# Shaping a nanobody against a bacterial glyoxalase-family enzyme

The target is a bacterial enzyme of the catechol 2,3-dioxygenase-like lactoylglutathione lyase family, possibly just one domain of it.

Target sequence: MPLDHIVTFLLTQNPDAATRFYRDMLGFTFVRDDGFALVFDLHGTPLRIGKVPSHTPAQNTVLGWEVSDMKAVVAELSAKGVAFERYPNMGQDEQGICTFPTGDKVAWFKDPDGNVLSLSQHAAV

The binder is a 115-residue nanobody.

Starting sequence: QVQLQESGGGLVQAGGSLRLSCAASGSSVSLSFMTWYRQAPGKQREWVATMNFGGRIAYASSVEGRFTLSRDNAKNTVYLQMNSLKPEDTAVYYCNLFTEPQQYWGQGTQVTVSS

The two are predicted to dock like this:
Amino acid sequence: MPLDHIVTFLLTQNPDAATRFYRDMLGFTFVRDDGFALVFDLHGTPLRIGKVPSHTPAQNTVLGWEVSDMKAVVAELSAKGVAFERYPNMGQDEQGICTFPTGDKVAWFKDPDGNVLSLSQHAAV
Amino acid sequence: QVQLQESGGGLVQAGGSLRLSCAASGSSVSLSFMTWYRQAPGKQREWVATMNFGGRIAYASSVEGRFTLSRDNAKNTVYLQMNSLKPEDTAVYYCNLFTEPQQYWGQGTQVTVSS
Repeated sequence: MPLDHIVTFLLTQNPDAATRFYRDMLGFTFVRDDGFALVFDLHGTPLRIGKVPSHTPAQNTVLGWEVSDMKAVVAELSAKGVAFERYPNMGQDEQGICTFPTGDKVAWFKDPDGNVLSLSQHAAV
Repeated sequence: QVQLQESGGGLVQAGGSLRLSCAASGSSVSLSFMTWYRQAPGKQREWVATMNFGGRIAYASSVEGRFTLSRDNAKNTVYLQMNSLKPEDTAVYYCNLFTEPQQYWGQGTQVTVSS
């Protein structure tokens, strides 16, 4: 199948806040504003954040990253002002990290538009 | 909307076996963490077993070696095979589907183990 490269998509109703979040807080490279979308480079994967007049975010995770050291990444993002989400009956620690009995770890946060983002650390990796 | 339907509960004598099923709709079990919990009358809900989306399984020590969690992706269903049942296993068994960050619960199925 000639589906050569993935492109990721989100929406924003506040492009300036989205730019500060993805560029300055998360540290991704801002590539351009092409009039329709903010374009970021996520370490070789493009992210297009479409500019819209209003956006109602999904309640599920829409973009996530696998990390090798969950505690370190959560600590760094928290120090930058990211507030990690808390959900009932998830067994999250004080940092908001959920550790499943399998050893898998997950943590959630939101961008300024309320898009749900996640970090995952697999036990076997 | 995600829905879970548990089945397979019932009355069984000690030493017997039951197989519980949890059929999911509106989400895929193969992309989810699937967990069984149980709750006896007047007690806190107790974790029983979890399967991650990659198929890795963990069991509570009280059931390890007796219970087996499995899934059938084509039927979008997980199973809890319960062998060597004891009266202490008497509880309502609940299926939980976790698909980031949402949790979904079934209504439960009663398991009663008579001595």

The site spans target strand residues F100, D104, W108 and V116, and loop residues Q59 to T61, Y87 to M90, P101, T102, A123 and A124. Both chains are numbered sequentially, with no antibody scheme, and every substitution is in the binder. All structures and binding effects here are computed predictions, not measurements.

## Round 1

Problem: In CDR3, F98 rests against target M90, F100 and W108, and P101 against target N60, Y87 and W108. What do F98Y and P101S do together?

Solution: The pair is predicted to bind worse than the starting design, which remains the running best. No reliable pose emerges. Added polarity may suit this greasy patch poorly, but neither substitution can be blamed individually.

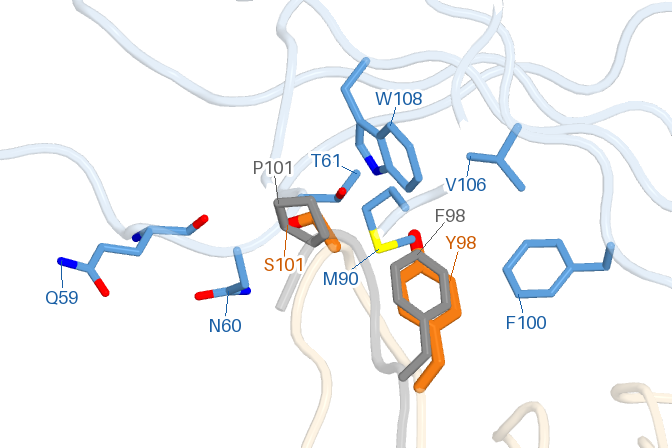
P101S and F98Y near target N60, M90, F100 and W108, with old side chains gray, new ones orange and target residues blue. Dashes in these pictures mark polar contacts in a single prediction; only those that persist from model to model count as bonds in the text.

## Round 2

Problem: How does P101K alone fare in that spot beside target N60, Y87 and W108?

Solution: It scores level with the running best and is not kept. Lysine lies along target Y87, W108 and V116 and hydrogen-bonds to Y87 and the Q59 backbone. Losses nearby, including binder E100's packing on target W108, may cancel those gains.

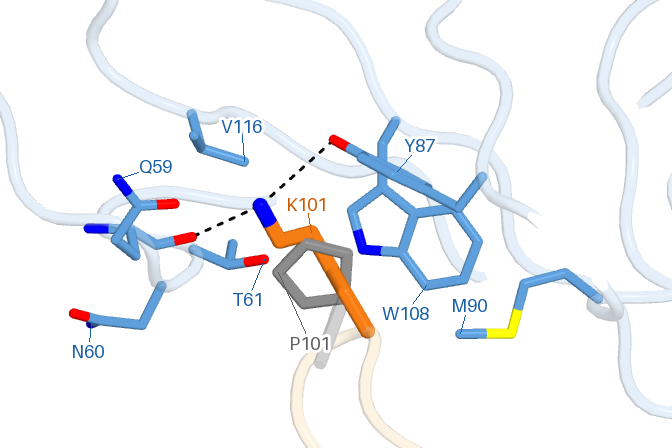
P101K with target Q59, Y87, W108 and V116.

## Round 3

Problem: CDR2's N52 touches target T102 and hydrogen-bonds to target D104. What happens with N52D?

Solution: The substitution is predicted to diminish binding and is dropped. The pose is uncertain, but aspartate plausibly fails because it cannot donate a hydrogen bond and brings a negative charge up to another.

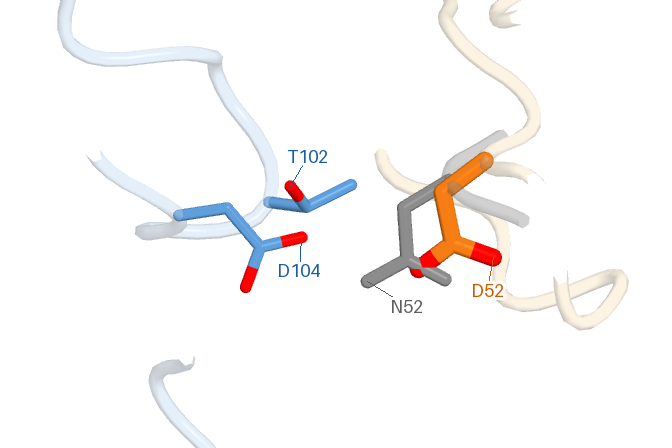
N52D with target T102 and D104.

## Round 4

Problem: Binder E100 packs on target W108 and hydrogen-bonds to S118 and the T61 backbone, while binder Q102 bonds to the target Q59 backbone. What about E100G with Q102Y?

Solution: This design is predicted to bind better and becomes the running best. Glycine only grazes target T61 and W108, while tyrosine keeps the Q59 bond and adds packing there. That packing could help, as could removing a partly buried charge.

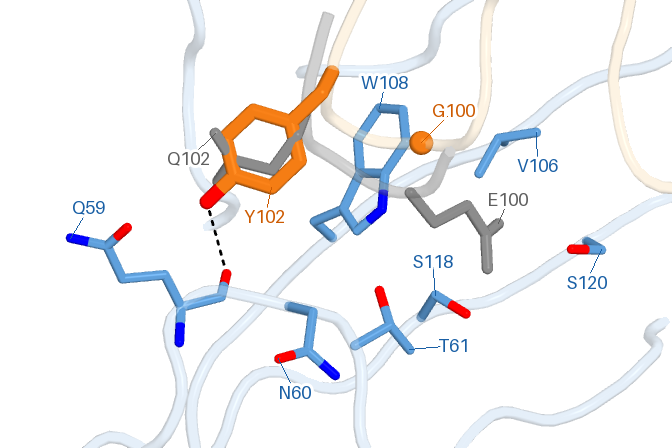
E100G and Q102Y with target Q59, T61, W108 and S118.

## Round 5

Problem: CDR1's F33 sits on target F100 and D104, binder F98 on target M90, F100 and W108, and binder Y102 on target Q59. How do F33Y, F98L and Y102L compare?

Solution: The trio scores above the running best and is carried forward. Y33 keeps its packing and adds a hydrogen bond to target D104. L98 retains target M90 and F100, and L102 covers target Q59 and N60. The new bond is an appealing explanation, though credit cannot be divided.

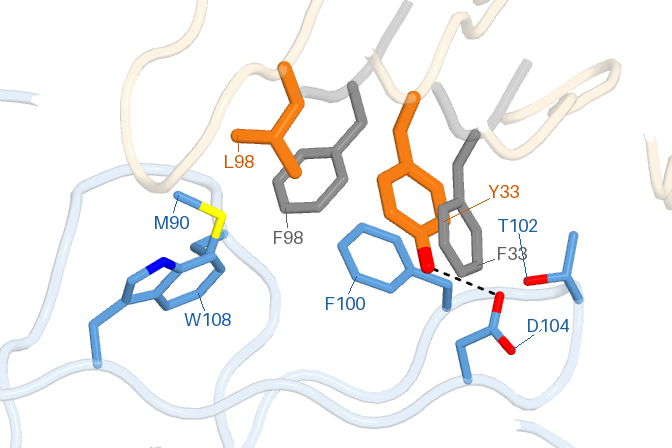
F33Y and F98L with target M90, F100, D104 and W108.

## Round 6

Problem: CDR2's T50 now leans on target P101. What is the effect of T50M?

Solution: It is predicted to boost binding and joins the running best. Methionine reaches target F100, P101 and T102, probably covering nonpolar surface that shorter side chains leave bare. Binder T99 also gains a hydrogen bond to target N60.

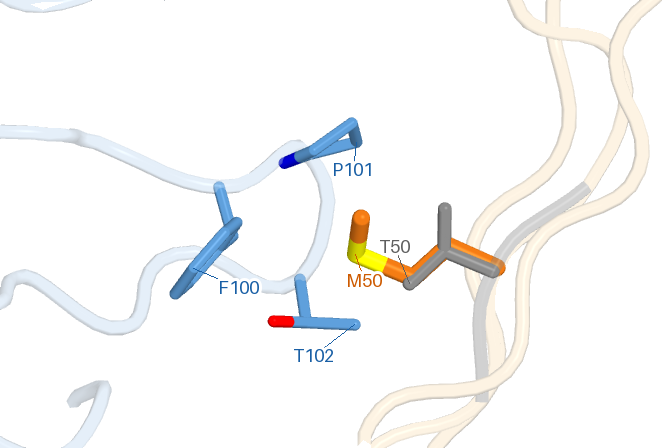
T50M with target F100, P101 and T102.

## Round 7

Problem: Binder Y33 holds target F100 and D104, R56 skims target T102, A123 and A124, and L98 meets target M90 and F100. What follows from Y33H, R56S and L98F?

Solution: The design scores far below the running best and is discarded. F98 regains target W108 and S56 hardly touches the target. H33 keeps target F100 but loses D104, a plausible cost, though hydrogen bonds from binder T99 and Q103 vanish too.

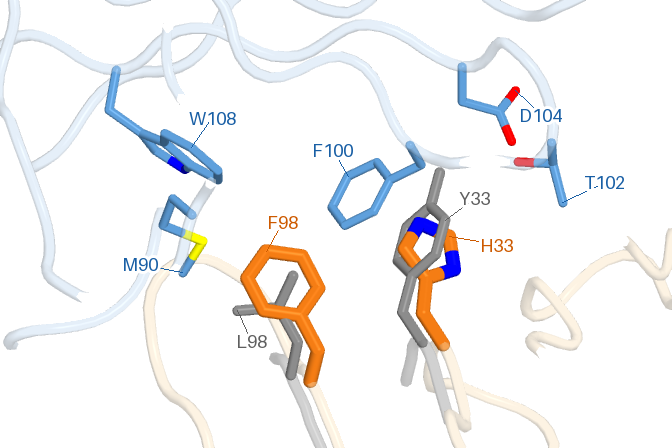
L98F and Y33H with target M90, F100, D104 and W108.

## Round 8

Problem: Binder P101 nestles among target N60, Y87, W108 and V116. How does P101I do?

Solution: It is predicted to bind much worse and is set aside, with no dependable pose. Since unbranched lysine was tolerated on an earlier design, isoleucine's branching next to the backbone may be the difficulty.

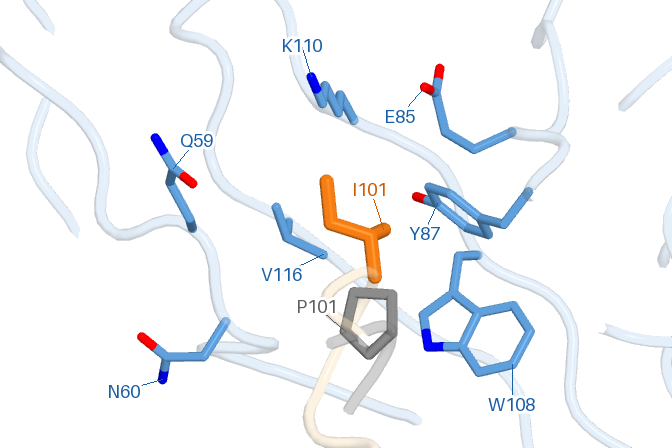
P101I with target N60, Y87, W108 and V116.

## Round 9

Problem: Binder Q103 packs on target M90 and hydrogen-bonds to the backbone of target P88 and N89. What does Q103I change?

Solution: Predicted binding diminishes sharply, so glutamine stays. Isoleucine still touches target M90 but has no polar group for the loop backbone, which likely explains the drop. Binder T99 also loses its bond to target N60.

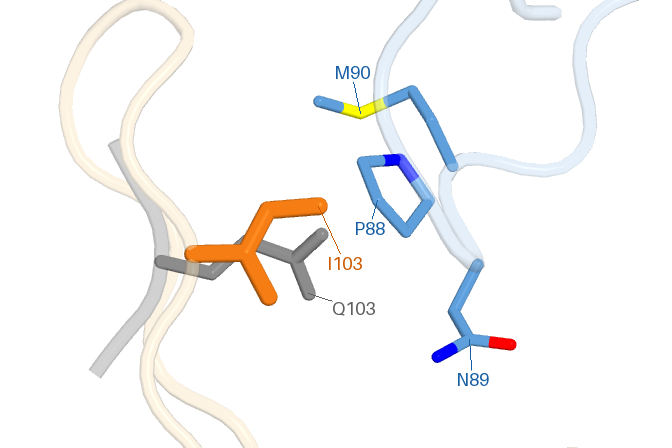
Q103I with target P88, N89 and M90.

## Round 10

Problem: Binder Y33 and N52 both hydrogen-bond to target D104, and M50 spans target F100 to T102. How do Y33M, M50S and N52Y fare?

Solution: Together they score far below the running best and are rejected. M33 touches target F100, Y52 lies across target F100, T102 and D104, and S50 scarcely reaches target P101. The new packing apparently cannot replace both D104 bonds and methionine's coverage.

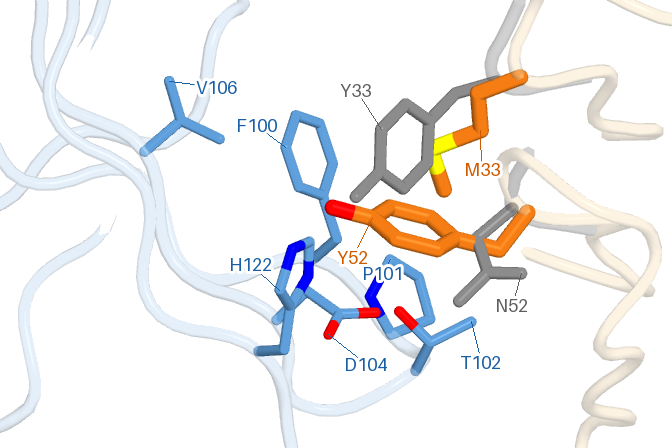
N52Y and Y33M with target F100, T102 and D104.

## Round 11

Problem: Binder N52 bonds to target D104, while G100 lightly brushes target N60, T61 and W108. What about N52G with G100L?

Solution: The pair is predicted to bind far worse and is not kept. Leucine packs on target F100, V106 and W108 and makes backbone bonds to T61, but G52 has no lasting contact. Binder T99 and Q103 each lose a hydrogen bond, suggesting that CDR3 shifts.

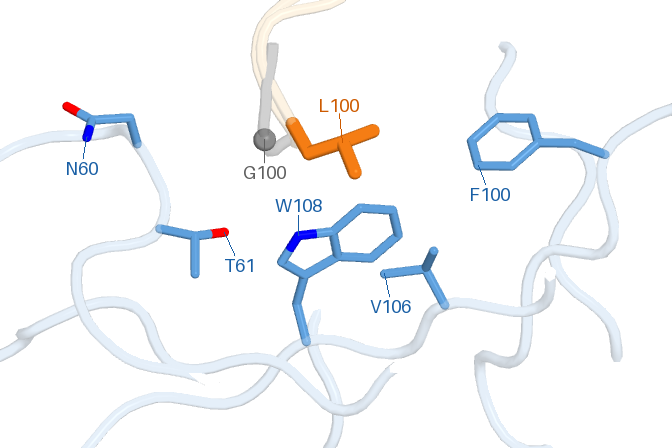
G100L with target T61, F100, V106 and W108.

## Round 12

Problem: Binder M50 covers target F100 to T102, T99 bonds to target N60, and binder P101 contacts target N60, Y87, W108 and V116. What do M50V, T99E and P101Q do?

Solution: They score below the running best, which stands. Q101 keeps the packing and adds hydrogen bonds to target Q59 and T61. However, V50 reaches only target P101 and E99 has no stable partner, losses that may outweigh the gain.

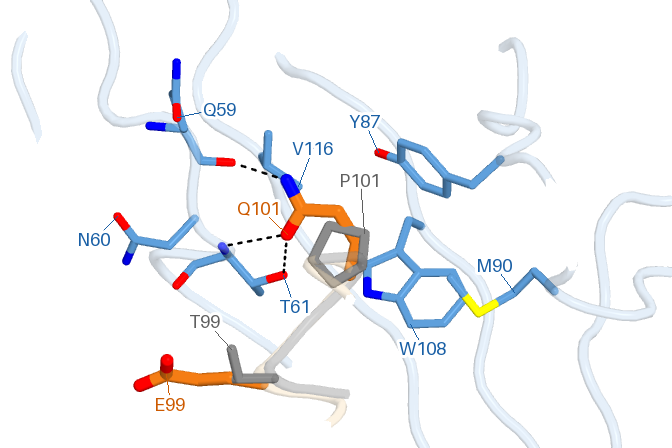
P101Q and T99E with target Q59, N60, T61, Y87 and W108.

## Round 13

Problem: CDR1's L31 makes no steady contact, and binder G100 only grazes target N60, T61 and W108. How do L31T and G100E compare?

Solution: They are predicted to diminish binding greatly and are dropped. T31 stays clear of the target. E100 packs on target V106 and W108 and bonds through its backbone to T61, while binder T99 loses its bond to target N60. This echoes G100L, hinting that a side chain here displaces the loop.

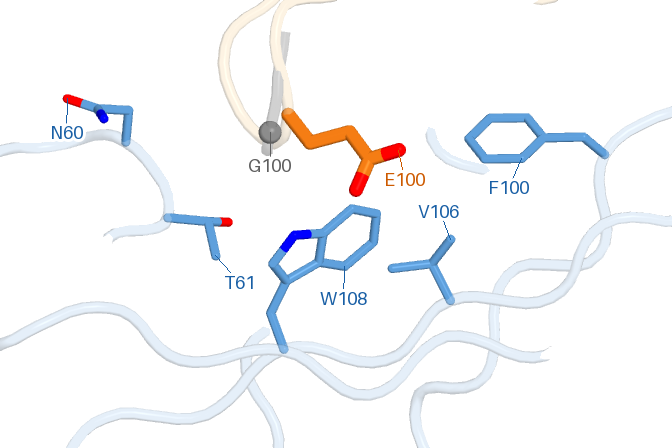
G100E with target N60, T61, V106 and W108.

## Round 14

Problem: Binder Y33 and N52 share target D104, and G100 sits loosely by target N60, T61 and W108. What happens with Y33G, N52V and G100D?

Solution: The result scores far below the running best and is discarded. D100 hydrogen-bonds to target N60, T61 and W108, but G33 loses contact and V52 touches only target T102. Giving up both D104 bonds and the aromatic ring probably contributes.

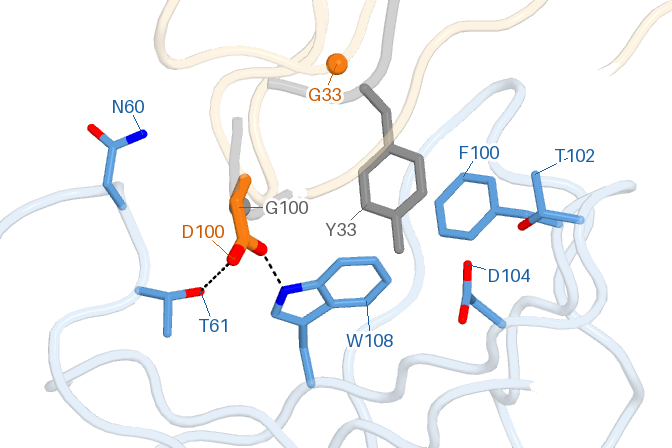
G100D and Y33G with target N60, T61, F100, D104 and W108.

## Round 15

Problem: CDR2's F53 no longer has a steady target contact. What does F53P do?

Solution: It is predicted to bind better and becomes the running best. Proline has no steady contact either, so direct packing does not explain the gain. It may stiffen CDR2, where R56 now hydrogen-bonds to the target A124 backbone.

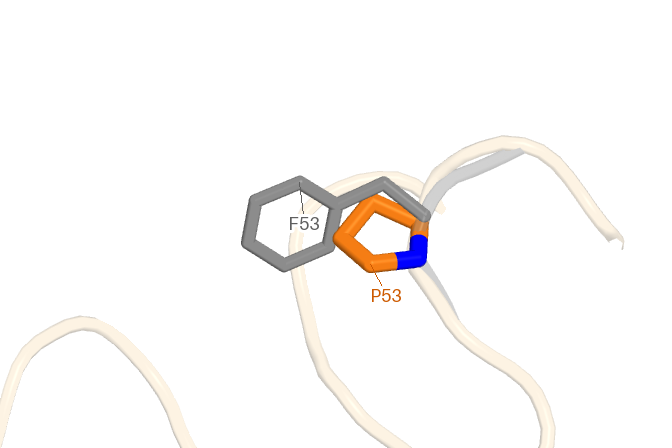
F53P, with no target residue near enough to draw.

## Round 16

Problem: Binder Y33 engages target F100 and D104, R56 bonds to target A124, and L102 rests on target Q59 and N60. What about Y33I, R56V and L102A?

Solution: This combination is predicted to bind far worse and is rejected. I33 keeps only target F100, V56 touches target T102, and A102 hardly reaches target Q59. Lost hydrogen bonds and thinner packing could both matter.

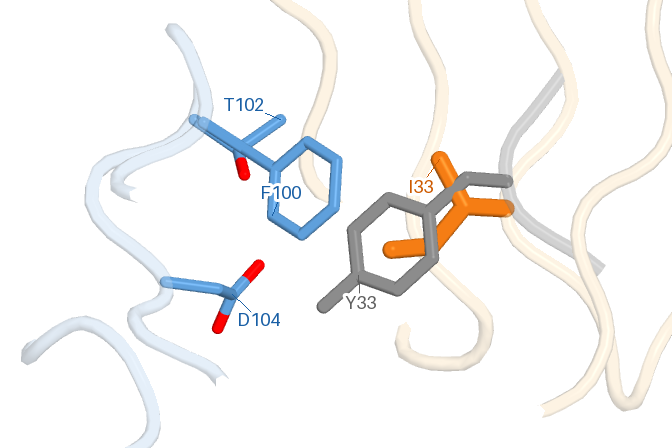
Y33I with target F100, T102 and D104.

## Round 17

Problem: With binder R56 bonded to target A124 and L102 against target Q59 and N60, how do R56F and L102S fare?

Solution: They score far below the running best, which is unchanged. F56 merely skims target T102, S102 loses contact, and binder T99 and Q103 each shed a hydrogen bond. Both edges of the interface seem to loosen.

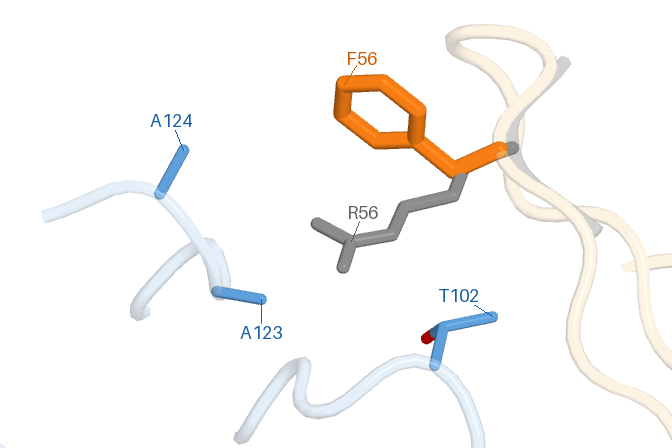
R56F with target T102, A123 and A124.

## What this target wants

The overall best design, from round 15, carries F33Y, T50M, F53P, F98L, E100G and Q102L. It is predicted to bind far better than the starting design, with a confidently modelled interface.

Final sequence: QVQLQESGGGLVQAGGSLRLSCAASGSSVSLSYMTWYRQAPGKQREWVAMMNPGGRIAYASSVEGRFTLSRDNAKNTVYLQMNSLKPEDTAVYYCNLLTGPLQYWGQGTQVTVSS

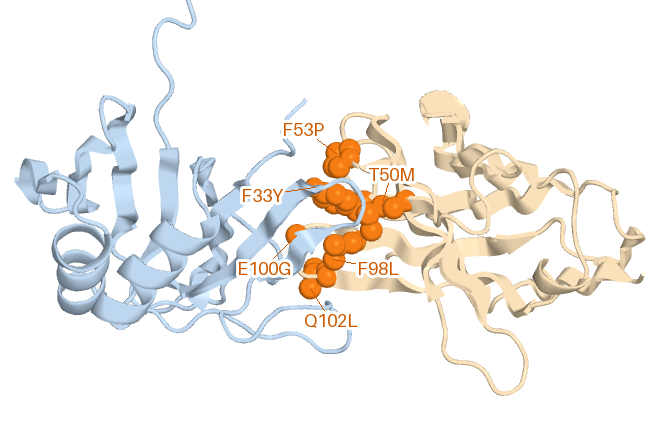
The final complex, target pale blue and binder pale orange, with side chains that differ from the start as orange spheres.

The predictions favor hydrogen-bond donors for target D104, supplied by binder Y33 and N52, and nonpolar cover nearby. Binder M50 spans target F100 to T102, supported by W47 and A58, while L98 meets target M90 and F100. Proline is favored at binder 53, beside an R56 that reaches the target A124 backbone.

In CDR3, they favor T99 bonding to target N60, glycine at 100, proline against target Y87 and W108, leucine over target Q59 and N60, and Q103 bonding to the target P88 and N89 backbone.

Single substitutions argue against aspartate at binder 52 and isoleucine at 101 or 103. Combined ones suggest, less firmly, avoiding the loss of Y33 or R56, short residues at 50 and 102, and larger ones at 100. Extra contacts generally bring no predicted benefit when existing hydrogen bonds are lost along the way.